Client: The target is the hydrogenase maturation factor HypA from Fibrobacter sp.

Target sequence: MHEHHAVQNLVNQAVEKAESKKVVKVCFGLGELVGFDDESIGLYFDQMKSGTLLEGATLEIKHYLPKLQCKDCSLIFEDPDRKFICPSCSSTSLSLKSGKEFFLESIETE

Starting antibody Fv, numbered sequentially along each chain: VH: EVQLQESGPSLVKPSQTLSLTCSVTGDSDFSDDWSWIRKFPGNKLEYMGYIFFNGEPYYHPSLKSRISITRDTSKNQHYLQLSSVTTEDTATYYCANGTLEYWGEGTLVTVSA VL: DIVLTQSPATLSVTPGDSVSLSCRASQSVSNFLHWYQQKSHESPRLLIKYAKRLASGIPSRFSGSGSGTDFTLSINSVETEDFGMYFCQQGSTLPWTFGGGTKLEIK

In silico complex, binder last:
């Protein structure tokens, strides 16, 4: 559901970036903390590509792990298991450095 | 587990602004993708709008001139404001996450003189 | 706006019966059709997402089928806890819309 808005924005960016060339592949970058479902992204992409330069294009989704910074010791770390605890000092006082983005990674044109 | 709780007045006079707060608690402090839904007498559900994690809102076209959805990420709260209310805005108001998987308990708001 | 028409409006059954609830969309919603249960004095509870995916913690007696415009929620061997309202909701085209609901009640 919330994927609809985000996918529409990236589809529009992909069409603009294509510069009138037919697109054969689109790659979206997805931060794991965004919480989007890959199947839903794919279904929205297939719906929105129809009748555009993206007609017939394939979609790849590249996932990015969350990256946090400890507010107490300044360590920057990846958190693949989503523990939300600093591995150096055990603090739970953290800030998000990355992992909550959804963006157009690349397109491939003919 | 994520838990949502609506708070605000249960009675609002016509022409006033209805203001509700949704407080979010649970295992993840980084989720900030939130929706407002209302249920009218007679079991009619209306999706009112959402605020996306980047701060961009979406509003139902019929409410667009009267609705505001905002957030305070430091408090894990998001807010609904509905201006110029009438008795037709009497409903149970729910907050929910962006996928509508987690819902608040709902709060009945009556608009009456 | 996409109109979702649910039928029947009311379905009276005895525990142990198997039932099917219908949701029909005024235009294709692809797989973006979700089902909710709402019991008296409770919040809606997500049952089925994307037409057929069972939500977390939902019993396997619930299942969903369909795509496009015609969707079905099935309950195999209704239990006493299943009585209440059932709503479909589409997430294909803004604004998101809900069906008018089906009341599942004890016979």
């Amino acid at each position: 559901m919330h994927e609809h808005h985000a996918v529409q924005n990236l589809v529009n960016q992909a069409v603009e970036k294509a510069e009138s060339k037919k697109v054969v592949k689109v790659c979206f970058g997805l931060g794991e903390l965004v919480g989007f479902d890959d199947e839903s992204i794919g279904l929205y992409f297939d719906q929105m590509k129809s009748g555009t330069l993206l007609e017939g294009a394939t979609l790849e989704i590249k996932h990015y792990l969350p990256k946090l910074q400890c507010k107490d010791c300044s360590l920057i770390f990846e958190d693949p298991d989503r523990k939300f605890i600093c591995p150096s000092c055990s603090s739970t006082s953290l800030s998000l450095k990355s992992g909550k983005e959804f963006f157009l990674e690349s397109i491939e044109t003919e | 587990e994520v838990q949502l709780q609506e708070s605000g007045p249960s009675l609002v006079k016509p022409s006033q602004t209805l203001s509700l707060t949704c407080s979010v608690t649970g295992d993840s402090d980084f989720s900030d993708d939130w929706s407002w839904i209302r249920k009218f007498p007679g079991n009619k559900l209306e999706y009112m709008g959402y605020i996306f994690f980047n701060g961009e809102p979406y509003y139902h076209p019929s409410l667009k001139s009267r609705i505001s959805i905002t957030r305070d990420t430091s408090k894990n709260q998001h807010y609904l404001q509905l201006s110029s209310v009438t008795t037709e805005d009497t409903a149970t108001y729910y907050c929910a996450n962006g996928t509508l998987e987690y819902w608040g308990e709902g709060t009945l708001v009556t608009v009456s003189a | 706006d996409i109109v979702l028409t649910q039928s029947p409006a009311t379905l009276s059954v005895t525990p142990g019966d198997s039932v099917s609830l219908s949701c029909r969309a005024s235009q294709s919603v692809s797989n973006f059709l979700h089902w909710y249960q709402q019991k008296s004095h409770e919040s809606p509870r997500l049952l089925i997402k994307y037409a057929k995916r069972l939500a977390s913690g939902i019993p396997s007696r619930f299942s969903g089928s369909g795509s496009g415009t015609d969707f079905t929620l099935s309950i195999n061997s209704v239990e006493t806890e299943d009585f209440g309202m059932y709503f479909c909701q589409q997430g294909s085209t803004l604004p998101w819309t809900f069906g008018g609901g089906t009341k599942l009640e004890i016979k």

Consultant: All structures and binding effects here are computed, not measured.

Client: Is heavy D29F with light G91S a neutral change for binding?

Consultant: No, it's predicted to be beneficial, and this becomes the working design. Heavy Asp29 has no steady contact, whereas Phe29 lies against target Leu68, Phe84 and Leu96, a hydrophobic patch suited to its ring, partly replacing heavy Phe30 there. Light Ser91 keeps glycine's backbone hydrogen bond to target Tyr44, adds a side-chain bond to it and touches Met1. Either substitution could be responsible.

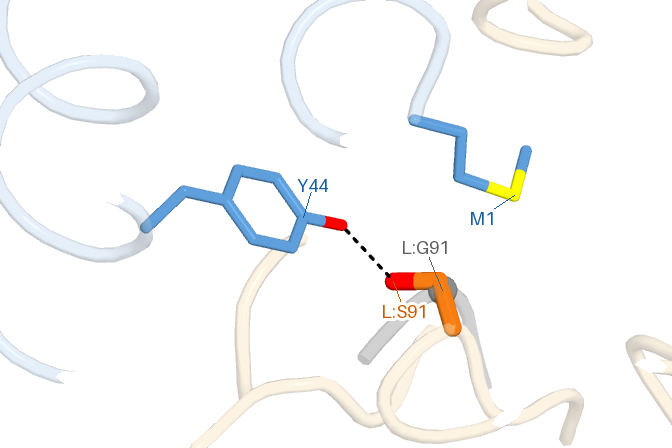
Light G91S beside target Met1 and Tyr44, with the old side chain gray, the new one orange and target residues blue. In every panel, a dashed line is a polar contact in that particular model; the discussion ignores those that don't recur across predictions.

Client: What is the expected outcome of heavy D27N with light Y50D?

Consultant: Binding is likely impaired relative to the working design. Heavy Asp27 only grazes the target, but light Tyr50, in CDR-L2, rests on target Ser40 and Leu43 and hydrogen-bonds to Ser40 and the Met1 backbone. Aspartate would remove that ring and put negative charge near target Asp37. The variant has no reliable pose, so this explanation is tentative.

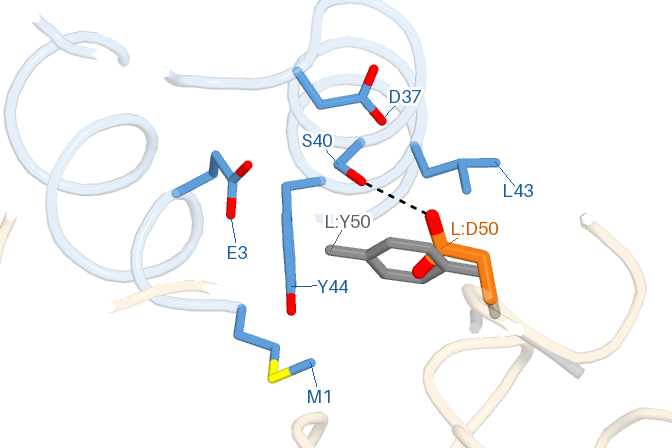
Light Y50D with target Met1, Asp37, Ser40 and Leu43.

Client: Does heavy D33Y with light H34M compromise recognition?

Consultant: Yes, severely, according to the prediction. In the working design, heavy Asp33 in CDR-H1 hydrogen-bonds to target His2, and light His34 brushes Met1. A bulky tyrosine may crowd the target's N-terminus, but the variant can't be placed with confidence.

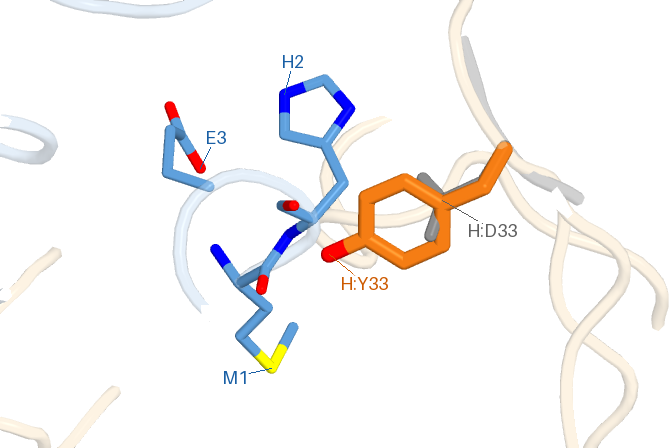
Heavy D33Y laid onto the earlier design's pose, near target Met1, His2 and Glu3.

Client: Consider light R53N with light Q89L. Does it raise, lower or preserve binding?

Consultant: It lowers predicted binding. Light Arg53 forms salt bridges with target Asp37 and Glu39 and a hydrogen bond with Ser40. The shorter, uncharged asparagine keeps none of these, which plausibly explains the drop. Light Leu89 also makes less contact with target Met1 than glutamine does.

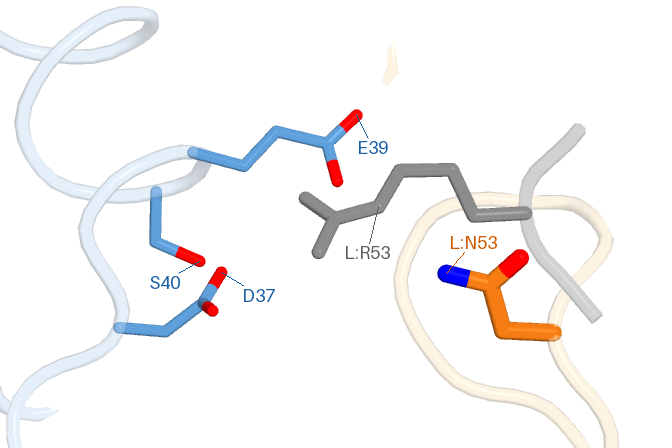
Light R53N with target Asp37, Glu39 and Ser40.

Client: Is heavy T99N with heavy L100D neutral?

Consultant: No, the model finds it beneficial, and both CDR-H3 substitutions join the working design. Heavy Thr99 simply leans on target His2, while Asn99 touches Met1 and hydrogen-bonds to the His2 backbone and Glu3. Heavy Asp100 gives up leucine's contact with Met1, but heavy Ser35 and Tyr47 gain hydrogen bonds to His2. Polar partners seem to suit this end of the target.

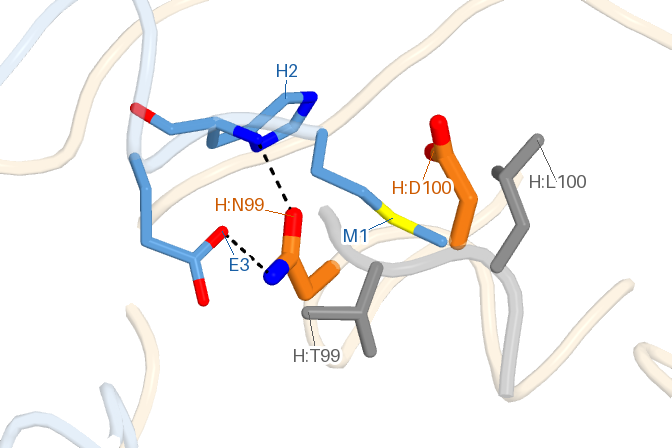
Heavy T99N and L100D with target Met1, His2 and Glu3.

Client: How should heavy F53L with light F32W compare with the working design?

Consultant: Binding is likely impaired. Heavy Leu53 still meets target Val34 and Phe36, as phenylalanine does. Light Trp32, in CDR-L1, keeps target Tyr44 and Gln47 but trades Leu43 for His4, and heavy Glu56 loses its bond to target His5. The larger ring may shift the fit, though its effect isn't isolated.

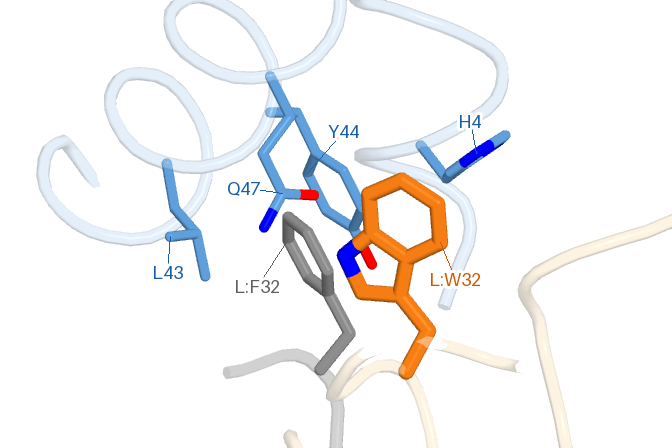
Light F32W with target His4, Leu43, Tyr44 and Gln47.

Client: Does heavy F52N with heavy F53V compromise recognition?

Consultant: No, predicted recognition is about the same, and the working design stands. That is surprising, because heavy Phe52 covers target His2, His5, Ala6 and Phe36, Phe53 covers Val34 and Phe36, and neither replacement holds a steady contact. Heavy Tyr58 may compensate by settling against target His5 and hydrogen-bonding to Asn9.

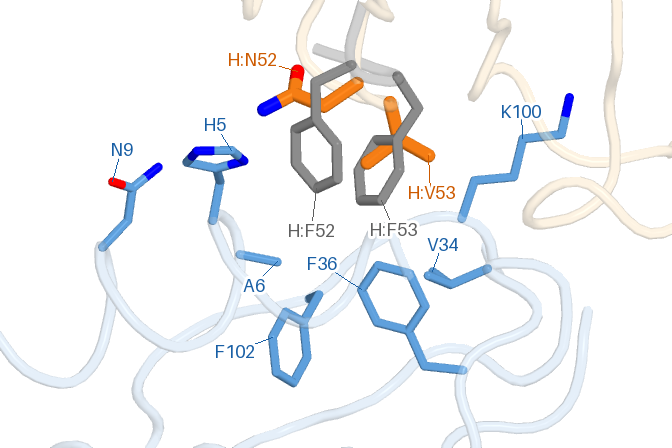
Heavy F52N and F53V with target His5, Ala6, Asn9, Val34 and Phe36.

Client: Consider light R53T with light S92Q. Which way does binding go?

Consultant: Down, in the prediction. Light Gln92 keeps serine's hydrogen bond to target Gln47 and adds a backbone bond to His4. Light Thr53, however, loses arginine's hold on target Asp37, Glu39 and Ser40. As with asparagine there, the likely cost is leaving an acidic patch without that positive partner.

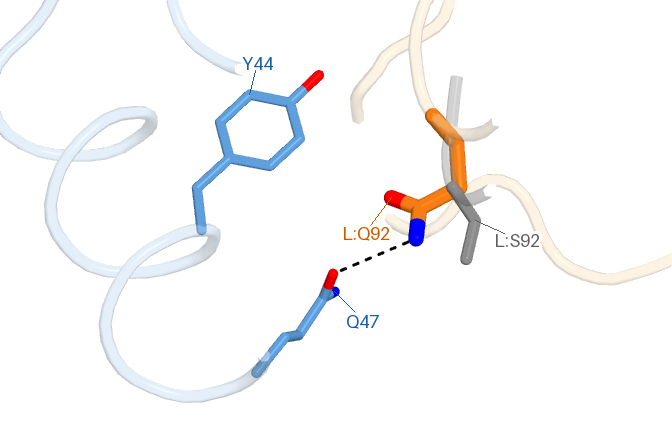
Light S92Q with target Tyr44 and Gln47.

Client: Is heavy S35R with heavy D100H a neutral change?

Consultant: No, it's predicted to be highly detrimental. Heavy Ser35 hydrogen-bonds to target His2, and heavy Asp100 sits at that residue's edge. Arginine may be too large for serine's place, and histidine removes a negative charge near the N-terminus. With no trustworthy pose, both ideas are conjecture.

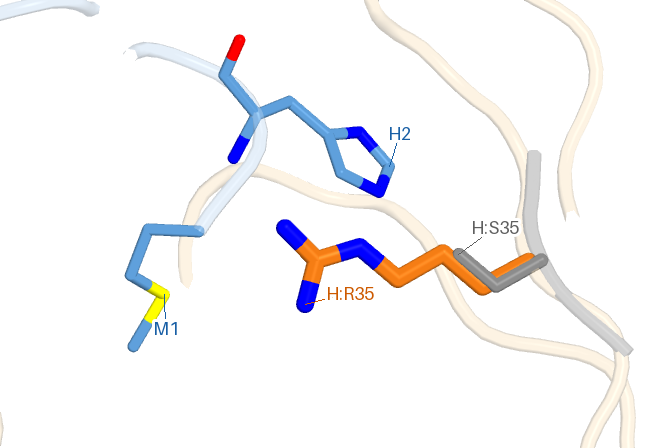
Heavy S35R laid onto the earlier design's pose, near target Met1 and His2.

Client: What do you expect from heavy F30V with heavy N99P?

Consultant: Likely weaker binding than the working design. Heavy Val30 makes a backbone bond to target Lys100 but loses phenylalanine's contact with Leu33 and Phe84. Heavy Pro99 has no hydrogen-bond donor and gives up asparagine's bonds to target His2 and Glu3. Either loss could matter.

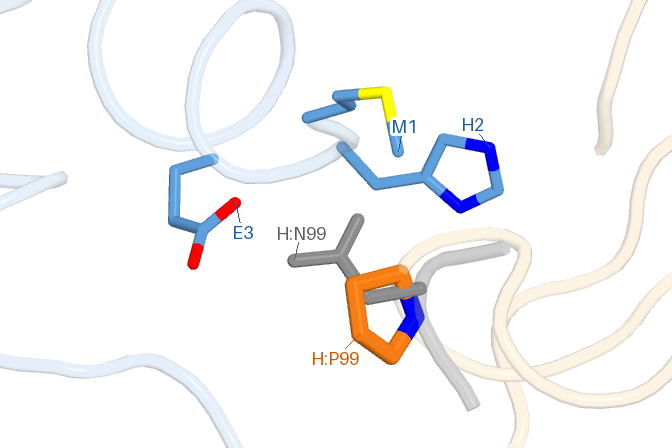
Heavy N99P with target Met1, His2 and Glu3.

Client: Does heavy D32S with light S92R compromise recognition?

Consultant: No, it's essentially unaffected in the model, so the working design stays. Heavy Ser32 replaces aspartate's salt bridge to target Lys100 with a hydrogen bond. Light Arg92 keeps the bond to target Gln47, lies along that residue and adds a backbone bond to His4. Both may be tolerated, or their effects may cancel.

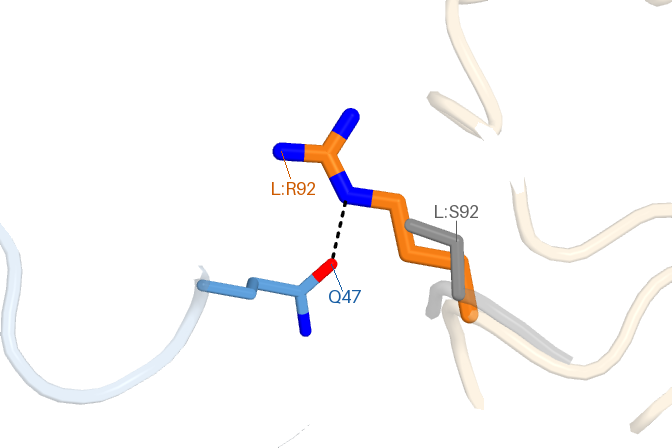
Light S92R with target Gln47.

Client: Consider heavy F53L with light W96F. Does it raise, lower or preserve binding?

Consultant: It raises predicted binding, and both substitutions are carried forward. Heavy Leu53 again keeps target Val34 and Phe36. Light Phe96, in CDR-L3, retains His4 but releases tryptophan's contacts with Met1 and His2. CDR-H3 then bonds differently: heavy Gly98, Asn99 and Asp100 reach the backbones of target His2, Gly35 and Met1, respectively, while Asn99 lets go of Met1 and His2. Since F53L also appears in a weaker variant, its companion seems to matter; perhaps the smaller ring leaves the N-terminus more room.

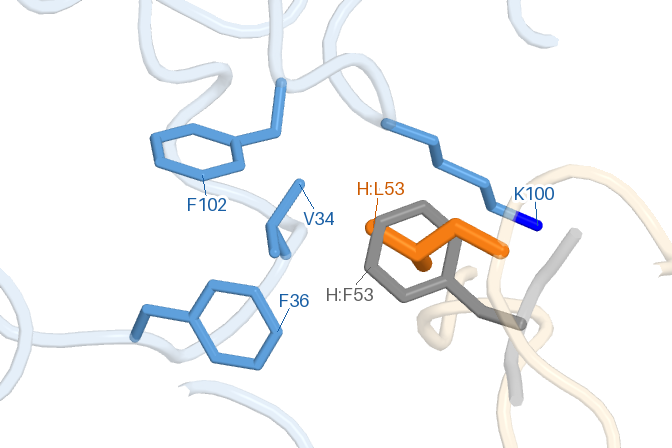
Heavy F53L with target Val34 and Phe36.

Client: Is heavy S31N with heavy F52L neutral?

Consultant: No, it's expected to be detrimental. Heavy Asn31 loses serine's hydrogen bond to the target Val34 backbone. Heavy Leu52 keeps target His2 and His5 but misses Ala6 and Phe36, and the new CDR-H3 bonds disappear. Phe52 proved replaceable in the F52N variant, so its loss alone may not explain this.

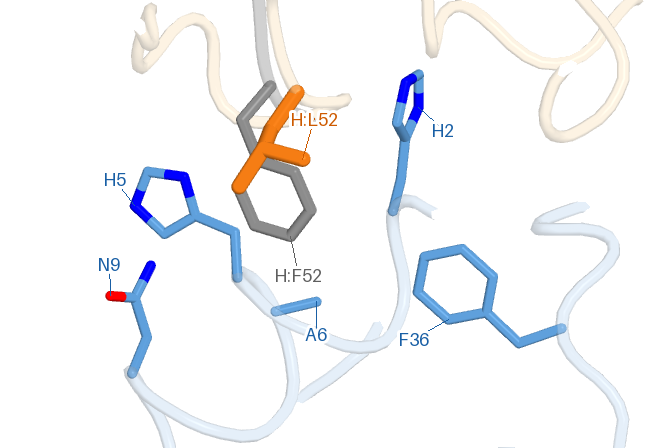
Heavy F52L with target His2, His5, Ala6 and Phe36.

Client: What is the expected outcome of heavy S28A with light S92N?

Consultant: Binding is likely much impaired. Heavy residue 28 only skims target Phe84 either way, and light Asn92 keeps the backbone bond to His4 while gaining a bond to Gln47. Elsewhere, heavy Glu56 loses target His5 and Asn9, and heavy Phe52 loses His2. The contacts at the substituted positions don't explain so large a drop.

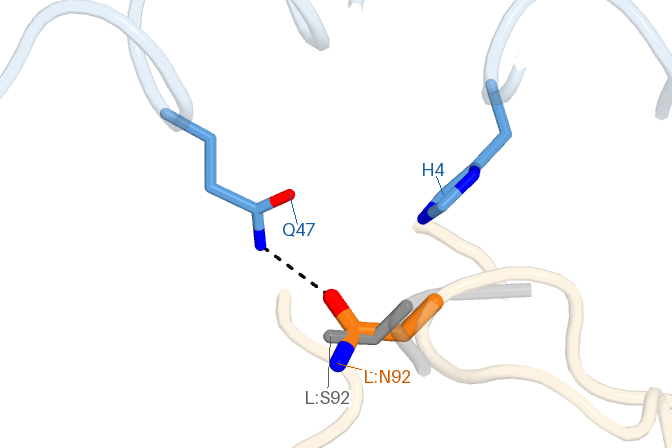
Light S92N with target His4 and Gln47.

Client: Does heavy F29D with heavy N54G compromise recognition?

Consultant: Yes, predicted recognition suffers greatly. Heavy Phe29 nestles among target Leu68, Phe84, Leu94, Ser95 and Leu96, whereas Asp29 offers only a backbone bond to Lys100. Heavy Gly54 loses just a faint contact with target Asn9, so a charged group's poor match to the hydrophobic patch is the likelier cause.

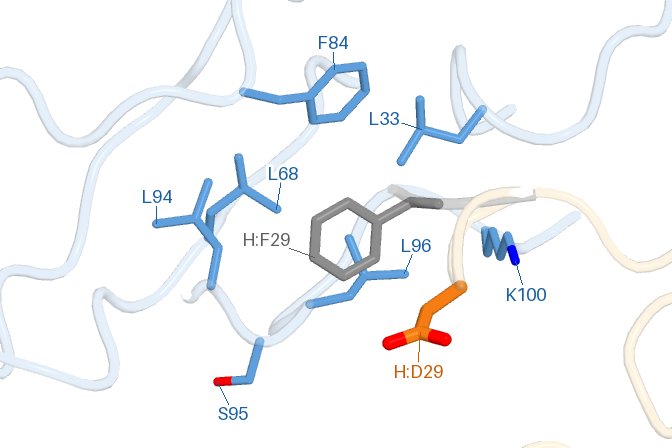
Heavy F29D with target Leu68, Phe84, Leu94, Leu96 and Lys100.

Client: Consider heavy F29L with heavy F52I. What happens to binding?

Consultant: It falls sharply in the model. Heavy Leu29 is hydrophobic but reaches only target Phe84 and Leu96, and heavy Ile52 retains only His5. Aliphatic side chains seem to cover these surfaces less well than rings, although the cost can't be divided between them.

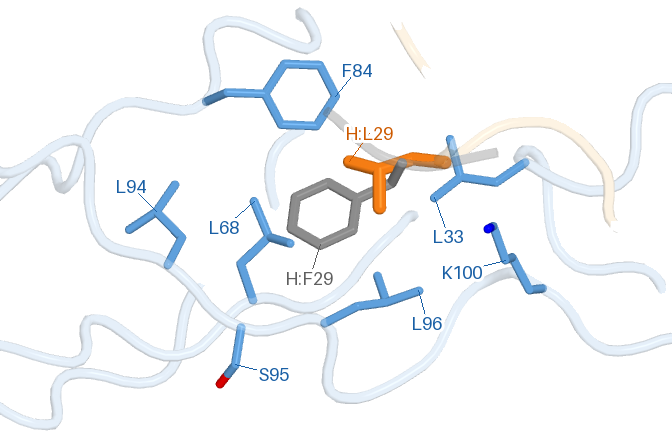
Heavy F29L with target Leu68, Phe84, Leu94 and Leu96.

Client: Is heavy F29D with heavy D100L neutral?

Consultant: No, it's predicted to be strongly detrimental. Neither reverted residue holds a steady contact: heavy Asp29 leaves the hydrophobic patch, and heavy Leu100 loses aspartate's bond to the target Met1 backbone. Heavy Phe30 moves onto target Leu68 and Phe84, apparently without making up the loss.

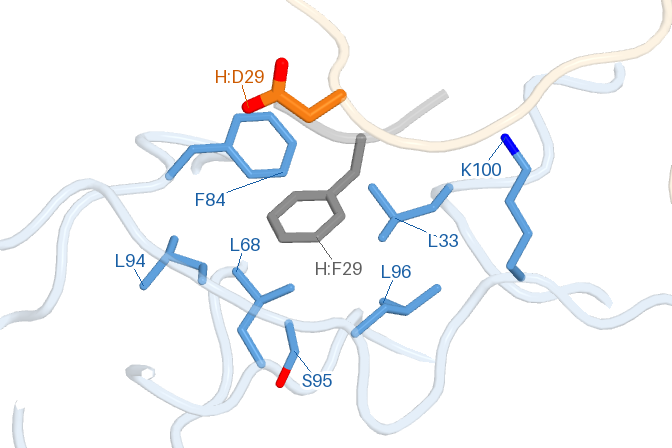
Heavy F29D with target Leu68, Phe84, Leu94 and Leu96.

Client: How should light N31L with light A55V compare with the working design?

Consultant: Binding is likely improved, and both are kept. Light residue 31 merely brushes target Leu43 before and after, and light residue 55 has no steady contact in either form. The contacts don't explain the gain.

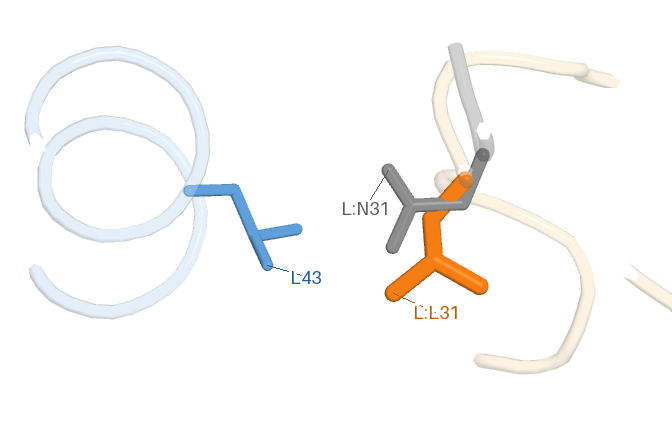
Light N31L with target Leu43.

Client: Which design is best overall?

Consultant: That one, which is predicted to bind far better than the start, with a confidently modelled interface. It carries heavy D29F, F53L, T99N and L100D, and light N31L, A55V, G91S and W96F.

Final sequence: VH: EVQLQESGPSLVKPSQTLSLTCSVTGDSFFSDDWSWIRKFPGNKLEYMGYIFLNGEPYYHPSLKSRISITRDTSKNQHYLQLSSVTTEDTATYYCANGNDEYWGEGTLVTVSA VL: DIVLTQSPATLSVTPGDSVSLSCRASQSVSLFLHWYQQKSHESPRLLIKYAKRLVSGIPSRFSGSGSGTDFTLSINSVETEDFGMYFCQQSSTLPFTFGGGTKLEIK

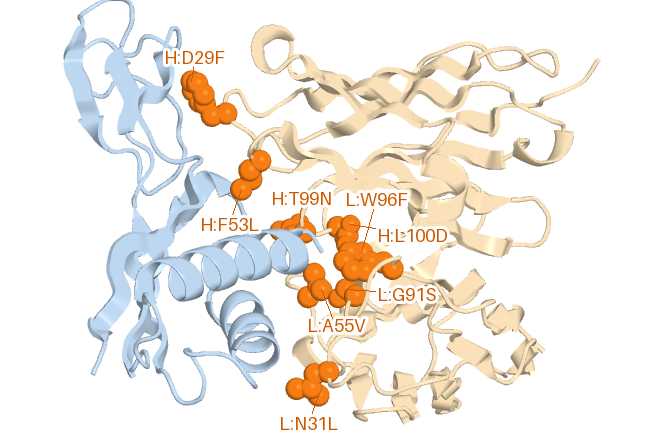
The final complex, with the target pale blue, the binder pale orange and side chains that differ from the start as orange spheres.

Client: What does this target want from a binder?

Consultant: The predictions favor phenylalanine at heavy 29, covering the hydrophobic patch of target Leu68, Phe84, Leu94 and Leu96, and arginine at light 53, facing target Asp37 and Glu39. Around the target's Met1 and His2, they favor compact polar side chains: heavy Asp33, Ser35, Asn99 and Asp100, and light Ser91. The target's helices suit aromatic partners, with light Phe32 and Tyr50 on Leu43 and Tyr44, and light Phe96 on His4. Heavy Phe52 on target His5 is worth keeping, though one variant holds level without it, and leucine suffices at heavy 53.

They disfavor aspartate or leucine at heavy 29, losing the charge at light 53, aspartate at light 50, proline at heavy 99, and bulky side chains at heavy 33 or 35. Every variant pairs its substitutions, so each preference for a single position remains an inference.